# Mutating a minibinder against a GIY-YIG nuclease family protein

The target is a bacterial GIY-YIG nuclease family protein.

Target sequence: MEKLIQNETDKLISDWKNRKDNLDGLIYLMFTKENDKVIPLYIGKTETIGKGDRNLSVNIKNLHTDFSKFARWGDGYSYHIGDLSAVVLTDHQENKINKKYTDWATSLFQKFPTNSPKLKQEVYFWTKAWGKDDIGIWNDFGKTRLTFLEYLMIGVASSVFPKALLNREGQNRG

Starting binder sequence: DDDEDVEGLSPEDAEIRRRYKRVDRKIRRRVRRGKEVSDDDEIEEFTLWLKMNGANNEENSTRLGQDQ

Predicted complex (target, then binder):
Amino acid sequence: MEKLIQNETDKLISDWKNRKDNLDGLIYLMFTKENDKVIPLYIGKTETIGKGDRNLSVNIKNLHTDFSKFARWGDGYSYHIGDLSAVVLTDHQENKINKKYTDWATSLFQKFPTNSPKLKQEVYFWTKAWGKDDIGIWNDFGKTRLTFLEYLMIGVASSVFPKALLNREGQNRG
Amino acid sequence: DDDEDVEGLSPEDAEIRRRYKRVDRKIRRRVRRGKEVSDDDEIEEFTLWLKMNGANNEENSTRLGQDQ
């Protein structure tokens, strides 16, 4: 997972540094497979430009200076998003245990807390540096910017997979 | 347009893109006519779109836990 995220993030940093303004950020998906079908579990994004004065976003900026900081998306574990590690691992005492991540851990892991986390099933991670000219999930709509792409993906996934999708709020900016 | 979309793709990738366009047109037509869209068609569109965007080969996807 870290190598994949690094490769796609390097595209964003290069695009930003060279003032190309072509790449909006990363789109990403956690998913499982069933008979060659994708079953989405979580959809999110990370924008190249941060809020406010349009500086490079904190996560992307930190990777530019220290690769290990991108690997700390969550707690630097391959399947951690947000504070999930606080629920799953015995050694993480960050007081960030909440019902959202307890429900996620129940859906994803055989047991928790544990020092040896095991997934219930194979889980995959997909991510891509997403450009302003890239074609979204609805072909007739055509070019789809990153924020709208995330909304479309969440909209479709929540309609078809209301029980599997971990996005509870419907809109998640990453 | 459609020919440009598949130019330079392998036979397998070209077929994935053609299947995606076909199911997407079916879904859009049904929506425009106020008809229900089957879950199977939406799942197929979602799956094919991801495959076109690198989910079918480790270009843009990976199994979690491989890098531990």

All structures and binding effects described here are predicted by computation rather than measured in the laboratory.

## Trial 1: S61->W/R63->W

S61->W/R63->W is predicted to weaken binding. Both positions lie in the binder's strand. S61 rests against target W126, whereas its replacement lies against target F31, K33 and Y124. Tryptophan at 63 still meets target E122 and Y124 but cannot form arginine's salt bridge with E122, which may be part of the cost. The starting binder remains the working design.

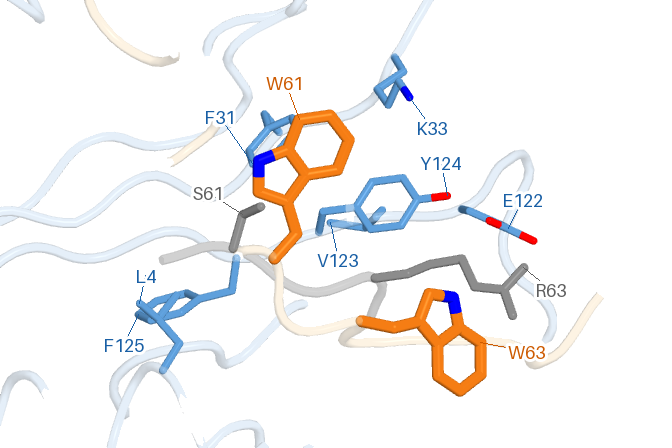
Binder mutations S61->W/R63->W near target F31, K33, E122 and Y124, with old side chains gray, new ones orange and target residues blue. In every panel, a dashed line is a polar contact in that particular model; the description keeps to bonds found in a majority of the models.

## Trial 2: N53->E/D67->A

With N53->E/D67->A, computed binding goes down sharply. In the binder's second helix, glutamate at 53 keeps the backbone hydrogen bond to target W126 and turns a hydrogen bond with target K128 into a salt bridge. Binder position 67 only grazes the target either way. These changes hardly explain the drop, though binder F46 also loses contact with target M153, and binder T47 stops nestling against target V38.

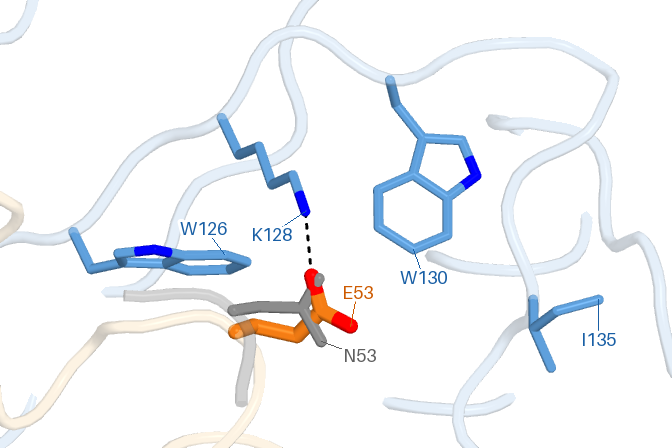
Binder mutation N53->E among target W126, K128, W130 and I135.

## Trial 3: R28->M/R63->Y

The R28->M/R63->Y variant is a poorer predicted binder. R28, in the binder's first helix, lies against target D140, which methionine scarcely reaches. Tyrosine at 63 loses both the salt bridge with target E122 and the contact with target Y124. Each mutation removes a positive charge beside an acidic target residue, so either could be responsible.

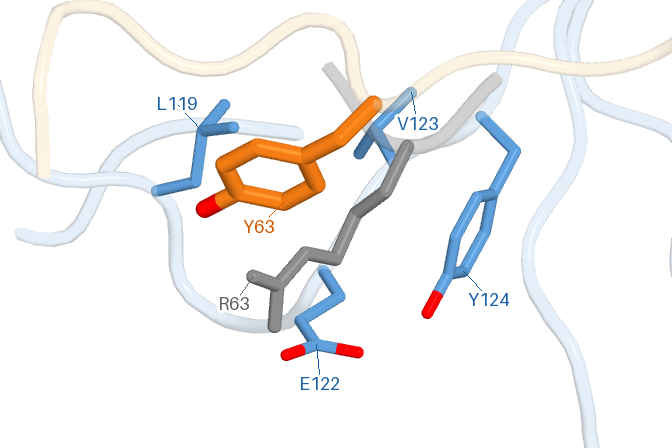
Binder mutation R63->Y beside target E122, V123 and Y124.

## Trial 4: D39->E/G54->M

Predicted affinity decreases greatly with D39->E/G54->M. Glutamate at binder position 39 loosens the contact with target V160. Methionine at 54 settles against target W126, but backbone hydrogen bonds from binder W49, N53 and N60 to the target disappear. Glycine allows backbone angles that other residues resist, so replacing it just after the second helix may strain this region.

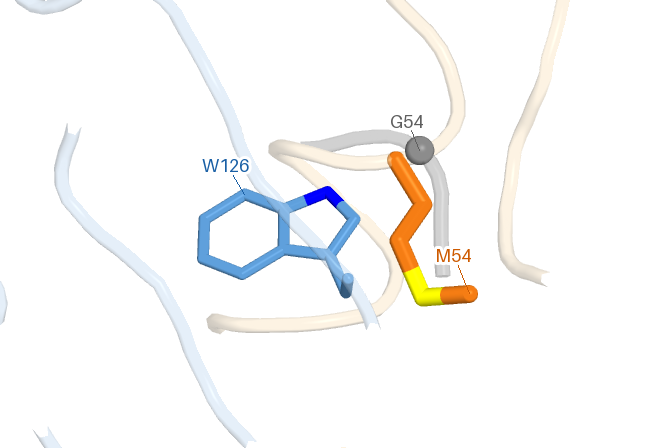
Binder mutation G54->M next to target W126.

## Trial 5: F46->L/D67->E

F46->L/D67->E leaves computed binding about the same, and the working design stays. Binder F46 fills a hydrophobic patch made of target V38, P40, I137, M153 and V156, of which leucine retains only P40. Position 67 gives up a faint contact with target M1. The contacts do not explain why losing so much packing costs so little.

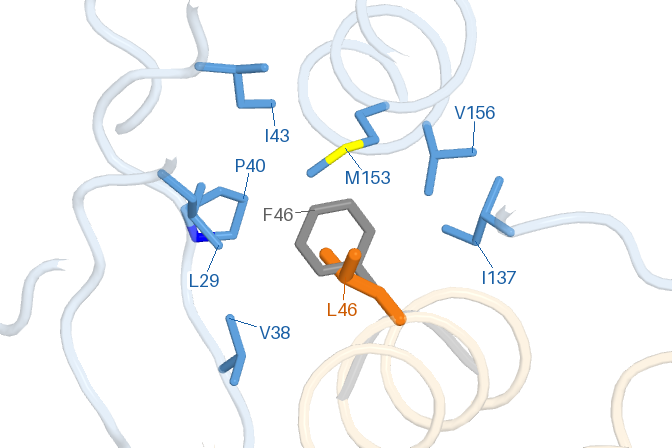
Binder mutation F46->L facing target V38, P40, I137, M153 and V156.

## Trial 6: T47->L/L64->F

By the model, T47->L/L64->F is less likely to bind. The hydroxyl of binder T47 hydrogen-bonds to the backbone of target V38, which leucine's side chain cannot do. The salt bridge from binder K51 to target D36 also goes. Phenylalanine at 64 keeps its backbone bond to target V123 and exchanges target M1 for M30 and I81. The added hydrophobic contact may not repay the lost polar bonds.

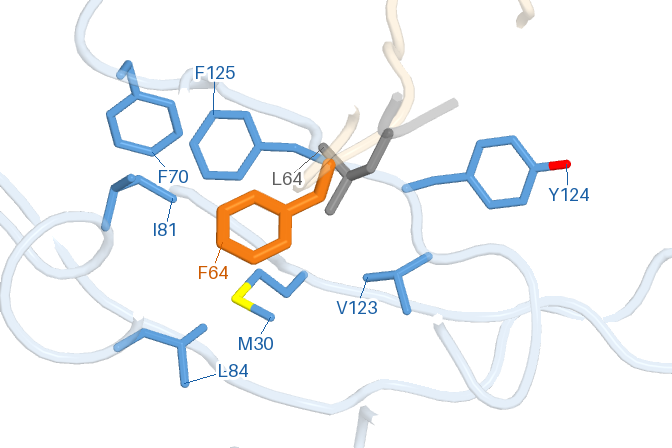
Binder mutation L64->F near target M30, I81, V123 and F125.

## Trial 7: R28->I/W49->V

R28->I/W49->V is a far poorer predicted binder, and the model cannot place it reliably on the target. In the working design, binder W49 sits among target W126, W130, I137, L149 and M153 and hydrogen-bonds to the backbone at I135 and G136. Valine is too small to fill that space and has no side-chain donor. This is the likelier cause, although binder R28, beside target D140, is replaced too.

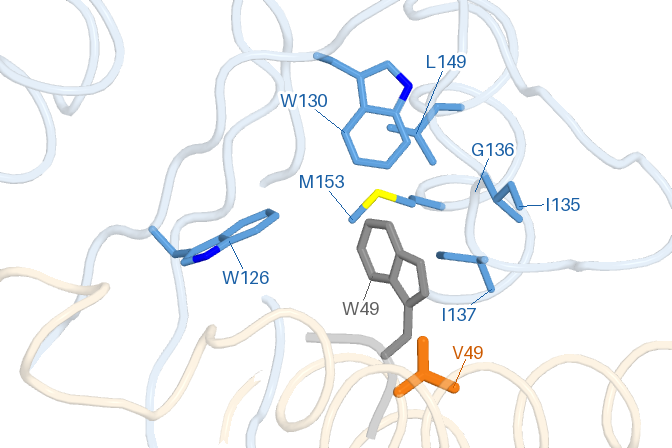
Binder mutation W49->V with target W126, W130, I135, G136, I137, L149 and M153.

## Trial 8: E45->R/L64->Q

Computed binding goes down with E45->R/L64->Q. Arginine at binder position 45 reaches target W138, which glutamate only brushes. Binder L64 lies against target M1, V123 and F125 and pairs with the V123 backbone, while glutamine holds none of these contacts. A polar side chain probably suits this greasy spot poorly. Binder Y20 and D24 also lose contacts with target N139.

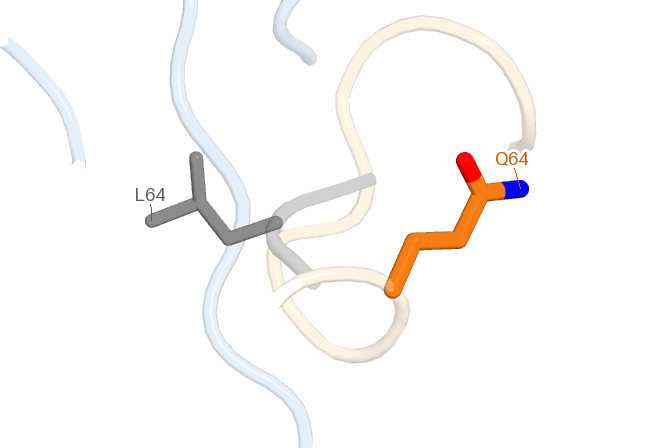
Binder mutation L64->Q, with the old binder overlaid on the new pose and no target residue near enough to draw.

## Trial 9: T47->Y/G65->Y

T47->Y/G65->Y is predicted to weaken binding severely. Tyrosine at binder position 47 still touches target V38, but its hydrogen bond moves to the backbone of target D36. Tyrosine at 65 adds contact with target L119. As with leucine at 47, the salt bridge from binder K51 to target D36 vanishes, suggesting that larger residues here disturb their neighbours.

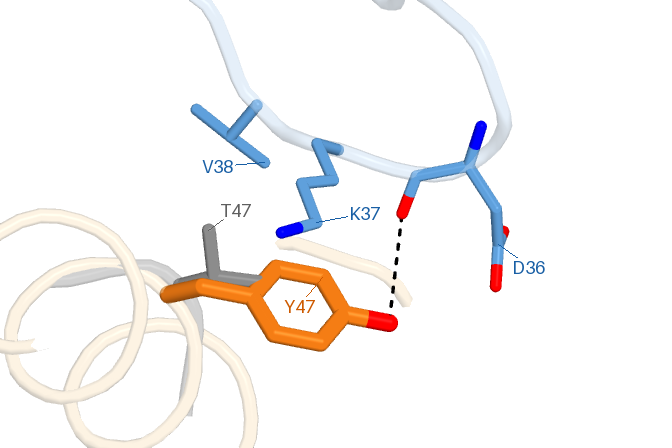
Binder mutation T47->Y beside target D36, K37 and V38.

## Trial 10: A55->L/G65->P

Predicted affinity increases with A55->L/G65->P, and this becomes the working design. In the loop after the binder's second helix, A55 touches target W126, whereas the longer leucine reaches F31, a fitting hydrophobic partner. Proline at 65 only skims target L119, but binder Q66 now hydrogen-bonds to the L119 backbone, perhaps because proline stiffens the tail. Binder D40 also gains a salt bridge with target K37. Neither mutation can be credited alone.

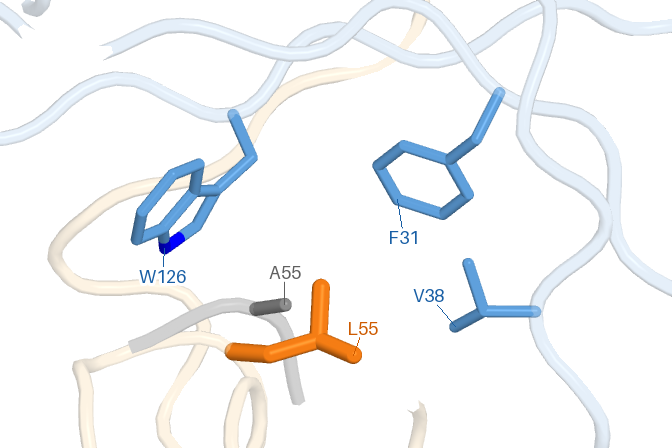
Binder mutation A55->L near target F31, V38 and W126.

## Trial 11: V23->L/I43->A

V23->L/I43->A is predicted to strengthen binding further, and both mutations join the working design. Binder position 23 has no lasting target contact as either residue. Binder I43 touches target K37, V160 and F161, while alanine keeps only F161. Binder F46 shifts its contact from target V156 to A157, and binder D40 loses its new salt bridge. The contacts offer no clear explanation, though alanine may let the helix seat differently, or leucine may stabilize the binder's own fold.

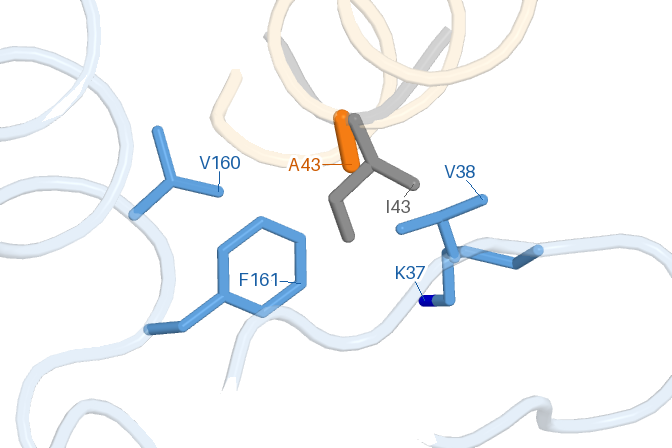
Binder mutation I43->A facing target K37, V38, V160 and F161.

## Trial 12: E42->L/T62->V

Predicted affinity is essentially unchanged by E42->L/T62->V, so neither mutation is carried forward. Binder position 42 meets target V160 as either glutamate or leucine. Valine at 62 preserves the backbone pairing with target F125 and the contact with M1, and adds L4. Valine resembles threonine in shape and also suits strands, which may explain the tolerance.

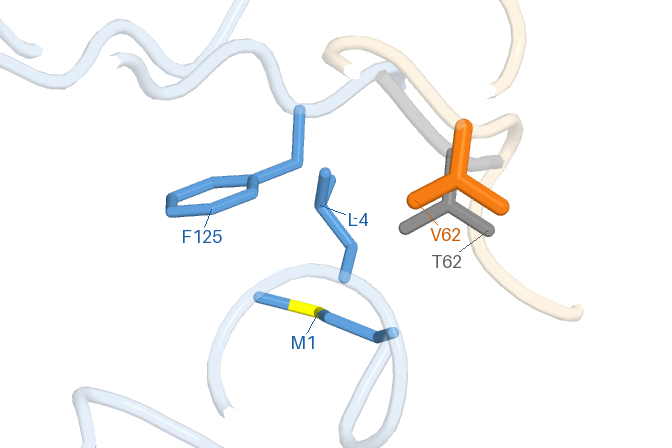
Binder mutation T62->V near target M1, L4 and F125.

## Trial 13: L55->Q/P65->I

The L55->Q/P65->I variant is less likely to bind, by the model. Glutamine at binder position 55 keeps leucine's contacts with target F31 and V38 but brings a polar group to a hydrophobic surface. With isoleucine at 65, binder Q66 and Q68 lose their backbone pairing with target L119 and P117. This fits the idea that proline holds the tail in place.

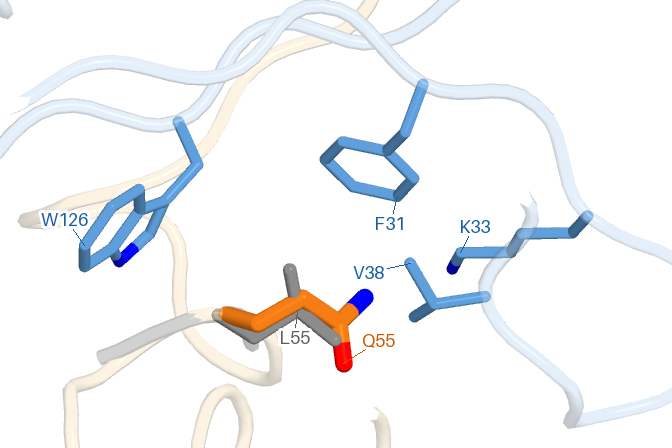
Binder mutation L55->Q among target F31, K33, V38 and W126.

## Trial 14: W49->Y/R63->G

With W49->Y/R63->G, computed binding goes down. Tyrosine at binder position 49 still hydrogen-bonds to the target backbone, now at I135 and I137, but no longer reaches target W126, W130, L149 or M153. Glycine at 63 gives up target E122 and Y124, and the tail's backbone pairing is lost. Both an underfilled pocket and a more flexible strand could contribute.

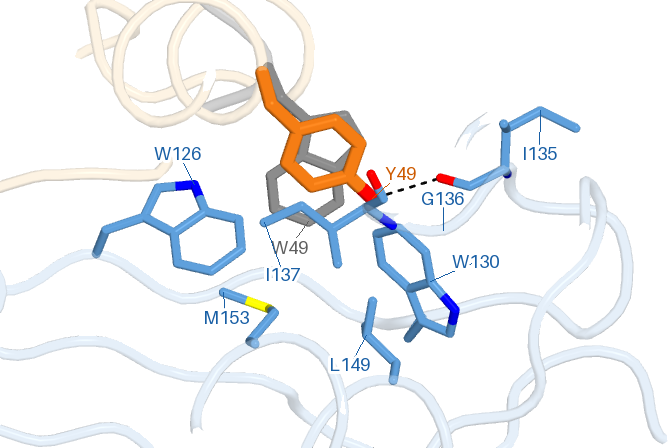
Binder mutation W49->Y with target W126, W130, I135, I137, L149 and M153.

## Trial 15: N53->Q/N60->V

N53->Q/N60->V gives a poorer predicted binder. Glutamine at binder position 53 keeps a hydrogen bond to target K128, but its backbone bond moves from W126 to K128. Valine at 60 loses asparagine's hydrogen bonds with target T127 and touches M1 instead. The binder shifts, parting its W49 from target W126, so the original polar bonds may help set its position.

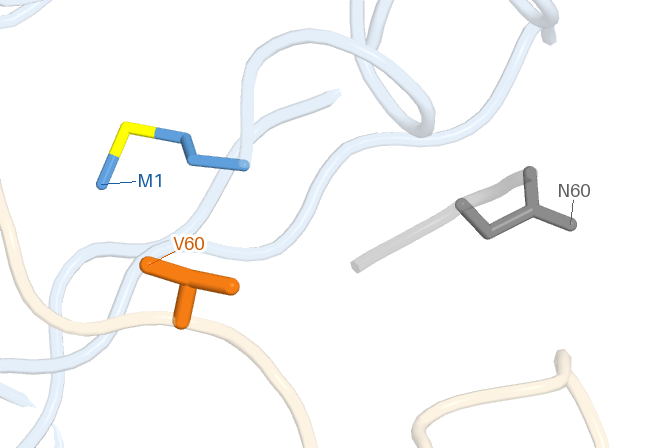
Binder mutation N60->V near target M1, with the old binder overlaid on the new pose.

## The final design

The best design comes from trial 11 and carries V23->L/I43->A/A55->L/G65->P. It is a much better predicted binder than the starting design, and its interface is modelled with confidence.

Final binder sequence: DDDEDVEGLSPEDAEIRRRYKRLDRKIRRRVRRGKEVSDDDEAEEFTLWLKMNGLNNEENSTRLPQDQ

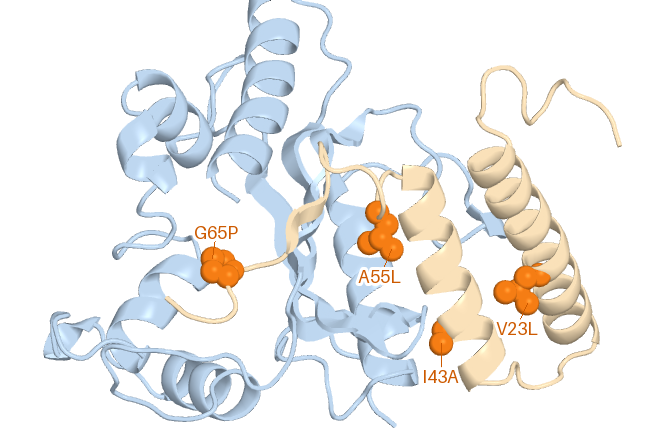
The whole final complex, with the target pale blue, the binder pale orange and the side chains that differ from the start as orange spheres.

## What this target wants from a binder

Because mutations come in pairs, preferences at single positions remain inferences. On the binder's second helix, the predictions favor tryptophan at 49, filling the pocket around target W126, W130 and M153 while bonding to the backbone. Nearby, they favor threonine at 47 for the backbone of target V38 and asparagine at 53 beside target K128. Binder F46 and L50 add hydrophobic packing, although leucine appears tolerated at 46 and alanine suffices at 43.

Beyond the helix, the predictions favor glycine at 54, leucine at 55 against target F31, and a binder strand paired with the target backbone from V123 to T127. That stretch does best with asparagine at 60, threonine or valine at 62, leucine at 64 and proline at 65. Positive binder residues R28, K51 and R63 complement target D140, D36 and E122.

The changes to avoid, by these predictions, are shrinking binder W49, enlarging T47 or G54, removing the charge at 63, and making 55 or 64 polar. Extra contact alone is a poor guide, since several variants gain packing, lose hydrogen bonds or salt bridges, and are predicted to bind more weakly.